Interviewer: What is the target?

Designer: A surface-adhesin protein E-like domain-containing protein from Nitrosomonadales, possibly just one domain of it.

Interviewer: The target's sequence is: MKKLLLILILALMNTNAIAEWTAVKWDHEDGGLTLYVDHATIRKENNRVKMLSLTDFEVIEKNETDLFSSRTQNEFDCEGKKMRQLYYALYSGSMGKGKMEHSNSEHLKWMPVKSGSMEEAMWTIACGKKA

The starting design, an 81-residue minibinder, is: MSEAEKEFKKSRKEFRELRDEFREIAKKLKEEGKLKPSDVKEGRKLLIKYNYDIIMKYYSGNDQYATDSKSEVEKFIKSLQ

In silico complex, binder last:
């Protein structure tokens, strides 16, 4: 089982960078930061859900830095309406492309999901709530 | 302009100032033959994290972002002098 999962992960890495990013609407959408989720990465375990998301900020960073996007794994407490960031990686290109400039596997603390936030949009999708 | 937007713009200005300060120090150290590749890597890492935290704090409104990333950049820059 674990070896089969590892082989599948390595095969996906060999086909490289074709995540199915689905754009998500939320407040500040028109502010130059775009939110995406990958529905295929949703992993439910009781009241806890993990999901990958991507924030693309090329629009606000053009001519400022060489940092244009981040991939994040989040964990959601669906009943408690809380989330925490488990892992993130920052990329020099749009849409998780280019060089990985930085990554961090240190978990952020659990935080309430604020109404109207980018986090609420993600929590709604991850926990199967009506949008 | 909202208070959140004013704070974002102020934070971005402060970020640019620290980024430019780091670049100036790195340039001087390189000219003196004292610039370590590890210091370049660490400085870029801390600046990238600081910028990311500013962006995410504004767009998500989560105060957990940018809690100490500015001071980490400042501390590191000071350690190079």
């Amino acid at each position: 089982m674990k070896k089969l999962l590892l082989i599948l992960i390595l095969a996906l890495m060999n086909t490289n960078a074709i995540a199915e990013w689905t754009a998500v609407k939320w407040d500040h959408e028109d502010g130059g930061l775009t939110l995406y989720v990958d529905h295929a990465t949703i992993r439910k375990e009781n009241n806890r859900v993990k999901m990958l998301s991507l924030t693309d900020f090329e629009v606000i960073e053009k001519n400022e830095t060489d940092l244009f996007s981040s991939r994040t794994q989040n964990e959601f407490d669906c009943e408690g309406k809380k989330m925490r960031q488990l892992y993130y990686a920052l990329y020099s290109g749009s849409m998780g492309k280019g060089k990985m400039e930085h990554s961090n596997s240190e978990h952020l603390k659990w935080m309430p999901v604020k109404s109207g936030s980018m986090e609420e949009a993600m929590w709604t999708i991850a926990c199967g709530k009506k949008a | 302009m909202s208070e959140a937007e004013k704070e974002f713009k102020k934070s971005r200005k402060e970020f640019r100032e620290l980024r430019d300060e780091f670049r100036e120090i790195a340039k001087k150290l390189k000219e003196e033959g004292k610039l370590k590749p590890s210091d370049v890597k660490e400085g870029r890492k801390l600046l990238i994290k600081y910028n990311y935290d500013i962006i995410m704090k504004y767009y998500s409104g989560n105060d957990q972002y940018a809690t100490d990333s500015k001071s980490e950049v400042e501390k590191f820059i000071k350690s190079l002098q």

Where is the site?

Designer: It spans several target strands and nearby loops, which the binder meets with two helices and a loop. Every structure here is a computed model of target and binder together, so the outcomes are predictions rather than measurements.

Interviewer: Take M to D at position 56, in the binder's second helix. What does the methionine touch?

Designer: It only grazes target T55 and M118. With aspartate, the design scores far below the start and has no reliable placement on the target. The likely cost is putting a charge in a partly greasy spot near the target's acidic E119.

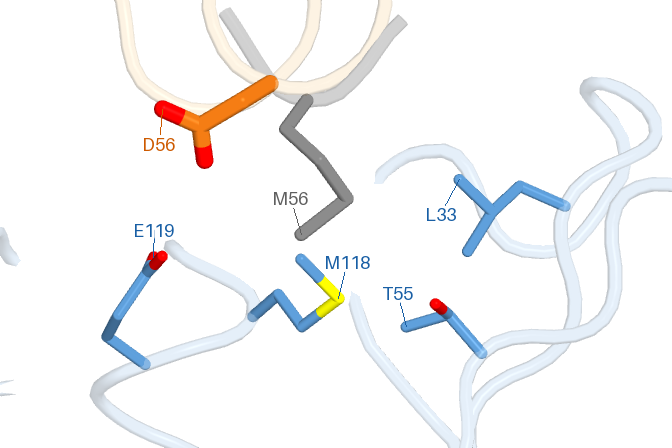
The M to D swap at binder position 56, laid onto the earlier pose near target T55, M118 and E119, with the old side chain gray, the new one orange and target residues blue. Throughout, dashed lines are the polar contacts of just the one model drawn; a bond that most other predictions lack is treated as absent in the text.

Interviewer: And Y to I at position 52, on the same helix?

Designer: The tyrosine lies against target S70, Y88 and L90 and hydrogen-bonds to Q85. Predicted binding is much weaker with isoleucine, and the model cannot settle on a pose. Isoleucine probably lacks the reach, and it cannot supply that hydrogen bond.

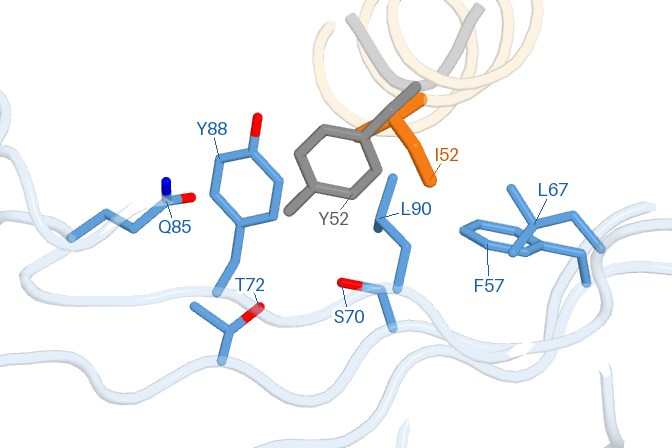
Y to I at binder position 52, with target S70, Q85, Y88 and L90.

Interviewer: What about Y to R at position 52?

Designer: This replaces the same tyrosine, and predicted binding is reduced, though less severely. Arginine hydrogen-bonds to target S70 and Q85 and rests on Y88 and L90, while binder N62 picks up target M111. Length and a polar tip seem to recover part of tyrosine's role, but a flat ring probably packs better. The start remains the current lead.

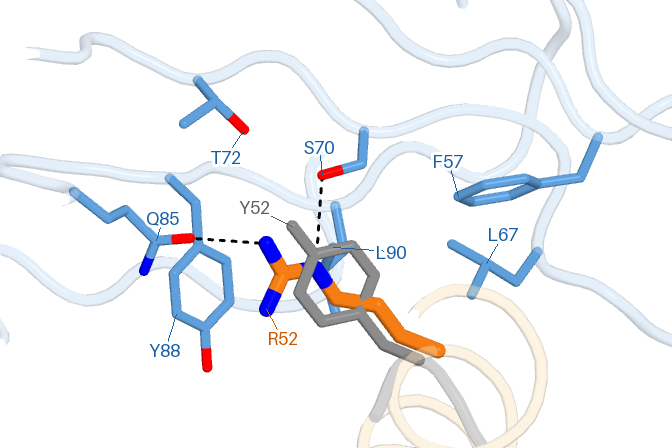
Y to R at binder position 52, with target S70, Q85, Y88 and L90.

Interviewer: How does Y to W at position 59 fare?

Designer: This tyrosine, at the end of the second helix, touches target W26, H28, G31 and L33 and hydrogen-bonds to the G31 backbone. The swap is predicted to weaken binding. Tryptophan keeps only target G32 and L33 as partners, and binder Q64 loses target L108. The bulkier ring, with no hydroxyl, apparently fits this loop less well.

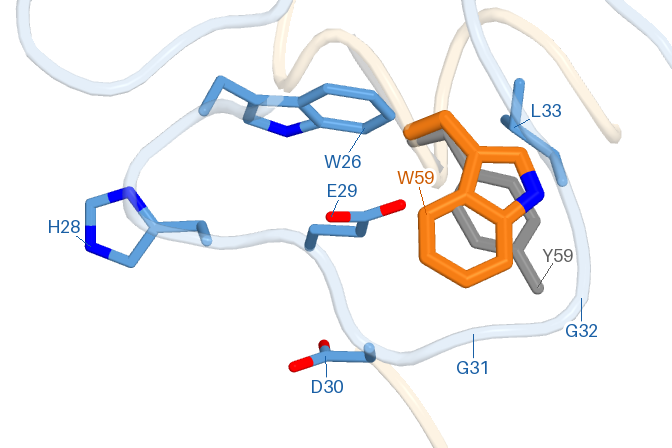
Y to W at binder position 59, with target W26, H28, G31, G32 and L33.

Interviewer: What does D to K at position 20 do?

Designer: The aspartate sits in the first helix with no lasting target contact. Predicted binding is improved, and this design becomes the current lead. Lysine makes no lasting contact either, but binder M56 gains target F57, binder Y59 gains D30 and G32, and binder I48 loses L67. The reversed charge may suit the acidic target patch around E61 and E64, though no direct contact shows that.

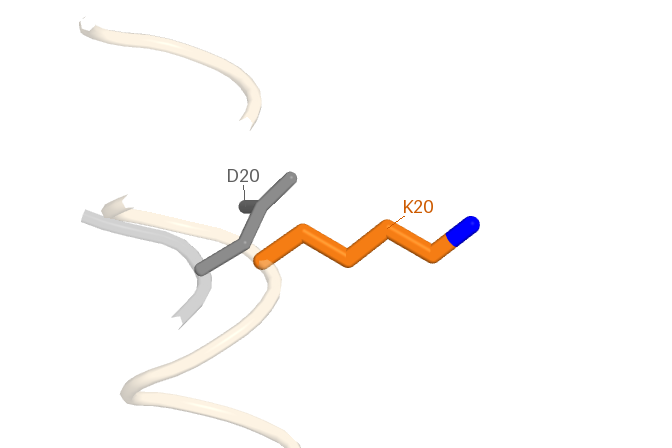
D to K at binder position 20, with no target residue close enough to draw.

Interviewer: With K20 in place, what about Y to E at position 59?

Designer: Here the tyrosine hydrogen-bonds to target D30 and packs against D30, G32 and L33. Glutamate scores far below the current lead, with no dependable pose. It removes the ring and brings negative charge toward target D30, both plausibly costly.

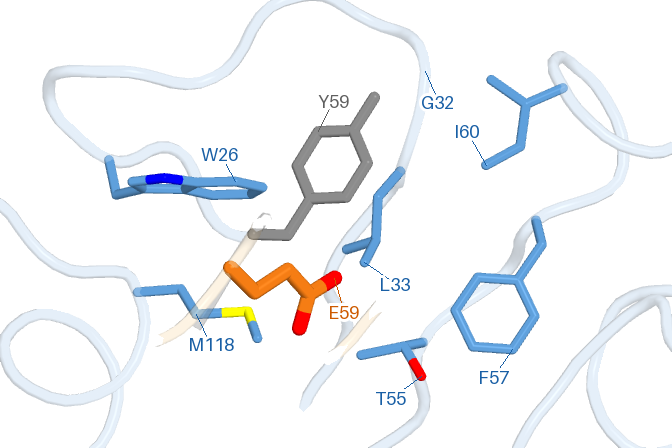
Y to E at binder position 59, laid onto the earlier pose near target W26, G32, L33 and F57.

Interviewer: And K to I at position 49?

Designer: The lysine, in the second helix, leans on target Y88. Isoleucine is predicted to boost binding, so it joins K20 in the current lead. It rests on target H102 instead. Binder Y52 adds a hydrogen bond to target S70, binder R12 reaches E64, binder I48 trades E101 for L67, and binder M56 loses F57. An uncharged, hydrophobic side chain probably sits more comfortably by these target rings.

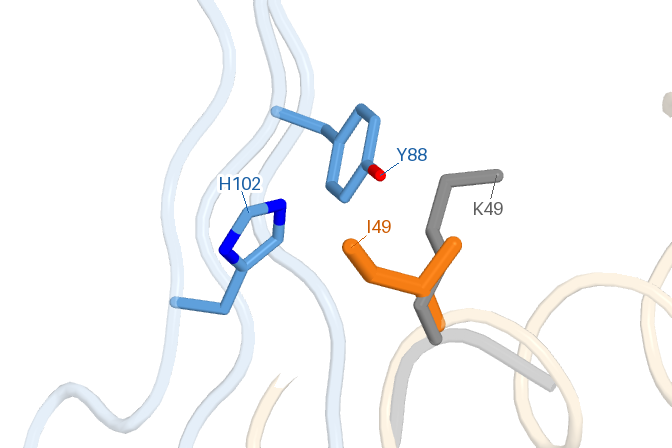
K to I at binder position 49, with target Y88 and H102.

Interviewer: What happens with V to A at position 40?

Designer: The valine, in the second helix, has no regular target partner. Predicted binding is essentially unchanged. Alanine has no partner either, which likely explains the indifference, and the current lead keeps valine.

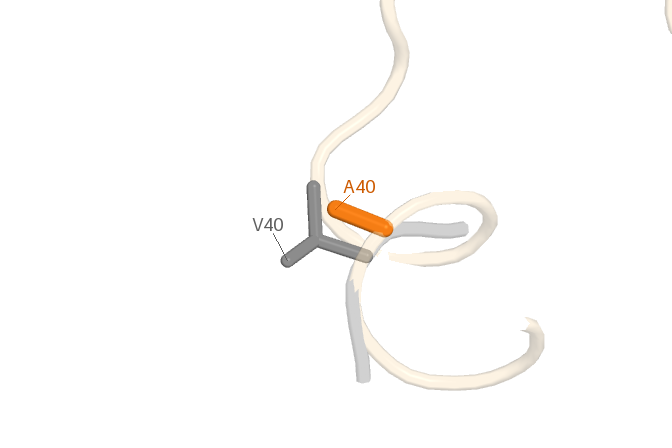
V to A at binder position 40, with no target residue near enough to show.

Interviewer: And K to R at position 28?

Designer: This first-helix lysine also makes no sustained contact. The design scores about level with the current lead, so the swap is left behind. Arginine keeps the charge and likewise stays clear of the target.

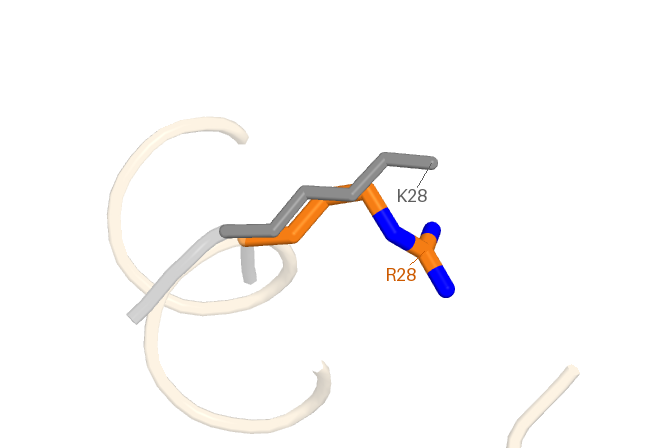
K to R at binder position 28, with no target residue within drawing range.

Interviewer: What about I to A at position 55?

Designer: The isoleucine, in the second helix, presses on target F57, I60 and E61. Predicted binding is stronger with alanine, making this the current lead. The pose shifts, and alanine nestles against target F57 and F68. Binder R16 and R19 form salt bridges with target E61 and D66 respectively. Binder R12 gives up its contacts with target E64 and the I60 backbone, and binder F15 leaves T65. Less bulk seems to let the helix settle against the two phenylalanines.

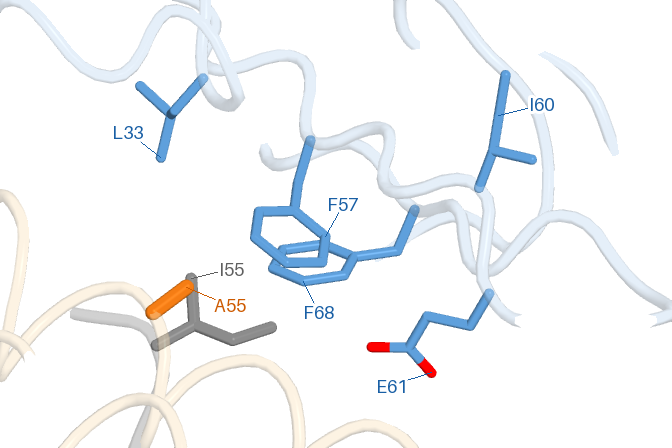
I to A at binder position 55, with target F57, I60, E61 and F68.

Interviewer: In that pose, what does I to K at position 49 do?

Designer: The isoleucine rests on target H102, and restoring lysine is predicted to diminish binding sharply. Lysine still touches H102, while binder I48 loses target Y91 and the backbone of binder G61 gains a hydrogen bond to target K114. Those contacts hardly explain so large a drop, but both directions of this swap suggest that a hydrophobic residue suits the spot better.

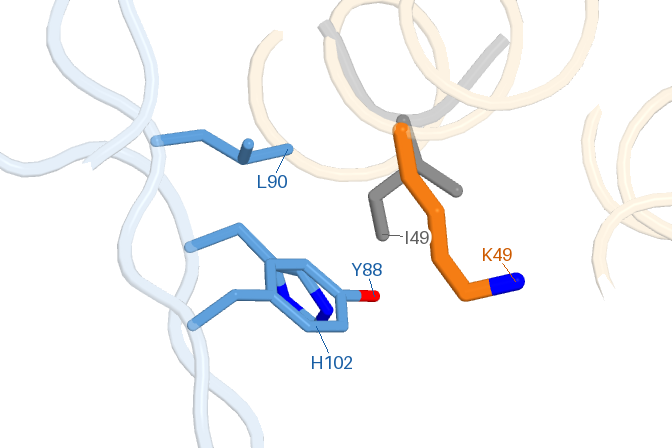
I to K at binder position 49, with target Y88, L90 and H102.

Interviewer: Next door, what about I to A at position 48?

Designer: That isoleucine contacts target F68, L90, Y91 and E101. Even so, predicted binding stays about the same. Alanine retains only E101, and binder R12 loses its salt bridge to target E61 while touching D66. The contacts don't explain the tolerance, a reminder that a well-packed residue may be dispensable. The current lead keeps I48.

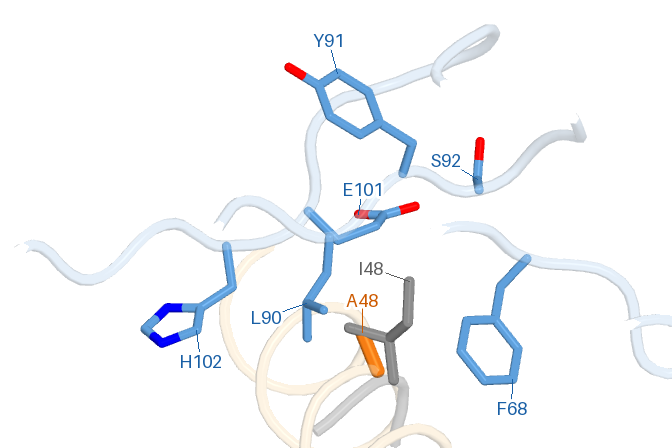
I to A at binder position 48, with target F68, L90, Y91 and E101.

Interviewer: How about N to H at position 51?

Designer: The asparagine, in the second helix, hydrogen-bonds to target D66 and lies against F68. Histidine scores far below the current lead and merely brushes D66. Binder I48 loses target Y91, binder Y59 gains W26 but loses its hydrogen bond to D30, and binder E5 comes near the like-charged D30. The ring probably cannot reproduce the small amide's bonding geometry, unsettling the wider fit.

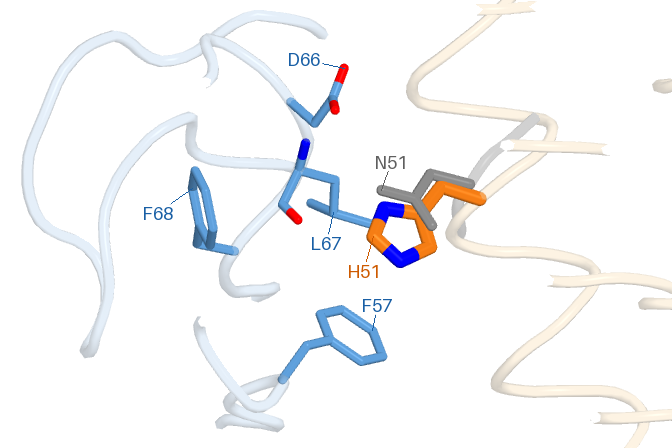
N to H at binder position 51, with target F57, D66 and F68.

Interviewer: And R to S at position 23?

Designer: This first-helix arginine forms a salt bridge with target E64. Predicted binding is practically unchanged, and the swap is not kept. Serine has no lasting contact, so the bridge seems expendable, perhaps because binder R19 also pairs with E64.

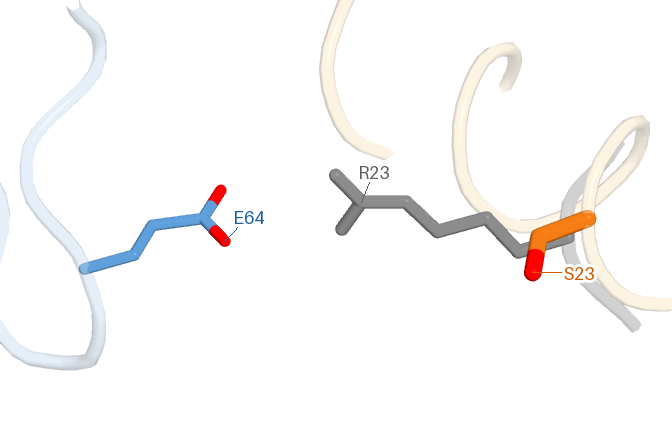
R to S at binder position 23, with target E64.

Interviewer: What comes of R to Y at position 44?

Designer: The arginine, in the second helix, lies against target E101, close to the like-charged K99. Predicted binding is greatly reduced. Tyrosine finds no stable partner, binder I48 loses target F68 and Y91, and binder R12 loses its salt bridge to E61. Arginine's long, positive side chain beside E101 may help seat the helix, despite K99.

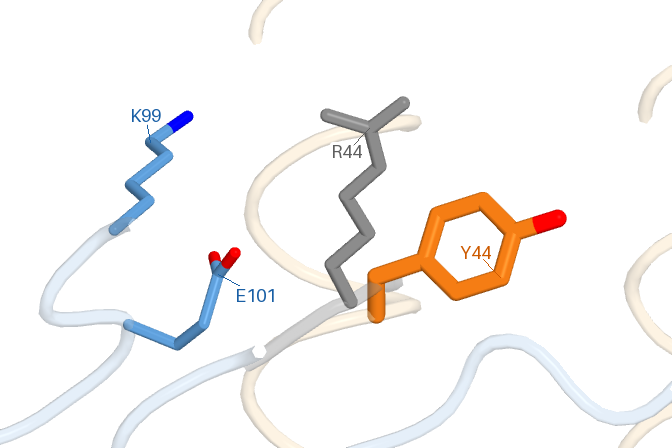
R to Y at binder position 44, with target K99 and E101.

Interviewer: What about I to M at position 49?

Designer: Again the isoleucine's partner is target H102. Methionine scores roughly even with the current lead, which keeps isoleucine. It also rests on H102, while binder Y59 gains target W26 and the backbone of binder G61 hydrogen-bonds to target K114. Methionine is long like lysine but uncharged, so lysine's charge looks like the problem.

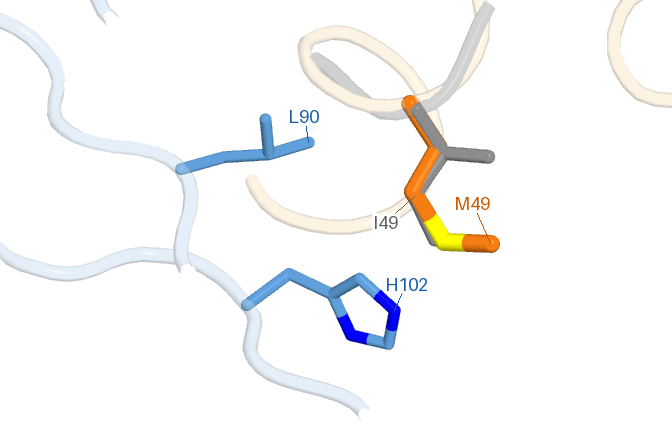
I to M at binder position 49, with target L90 and H102.

Interviewer: And S to Y at position 60?

Designer: The serine, in the loop after the second helix, hydrogen-bonds to target E119. Tyrosine is predicted to weaken binding substantially. It packs against target M118, E119 and M122, but the hydrogen bond disappears and binder M56 loses M118. The large ring likely crowds a spot suited to a small polar group.

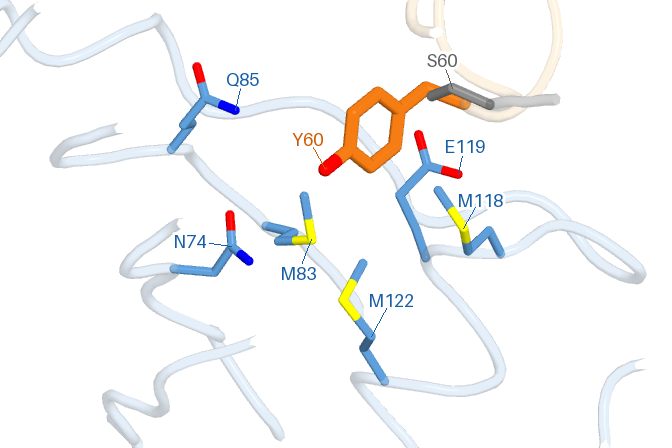
S to Y at binder position 60, with target M118, E119 and M122.

Interviewer: Which design comes out best overall?

Designer: The one carrying D to K at position 20, K to I at position 49 and I to A at position 55. It scores far above the start, with a confidently modeled interface.

Its sequence is: MSEAEKEFKKSRKEFRELRKEFREIAKKLKEEGKLKPSDVKEGRKLLIIYNYDIAMKYYSGNDQYATDSKSEVEKFIKSLQ

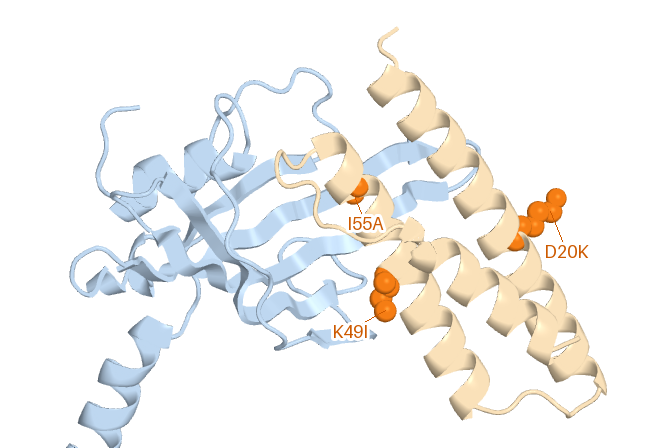
The whole final complex, with the target pale blue, the binder pale orange and the side chains that differ from the start as orange spheres.

Interviewer: So what does this target want from a binder?

Designer: The predictions favor an interface carried by the second helix and its tyrosines. Binder Y52 reaches target Q85, Y88 and L90, and binder Y59 meets the loop around target D30. Around them, the models prefer tiny alanine at 55 against target F57 and F68, isoleucine or methionine at 49 by H102, and methionine over aspartate at 56 by M118. They also favor polar anchors: asparagine at 51 for target D66, serine at 60 for E119, and arginine at 44 beside E101. On the first helix, arginines face the target's acidic E61, E64 and D66, and lysine beats aspartate at 20, though binder R23 is dispensable, as is the bulk of I48. The predictions argue against acids at 56 and 59, lysine at 49, the tested replacements for either tyrosine, and rings at 44, 51 and 60.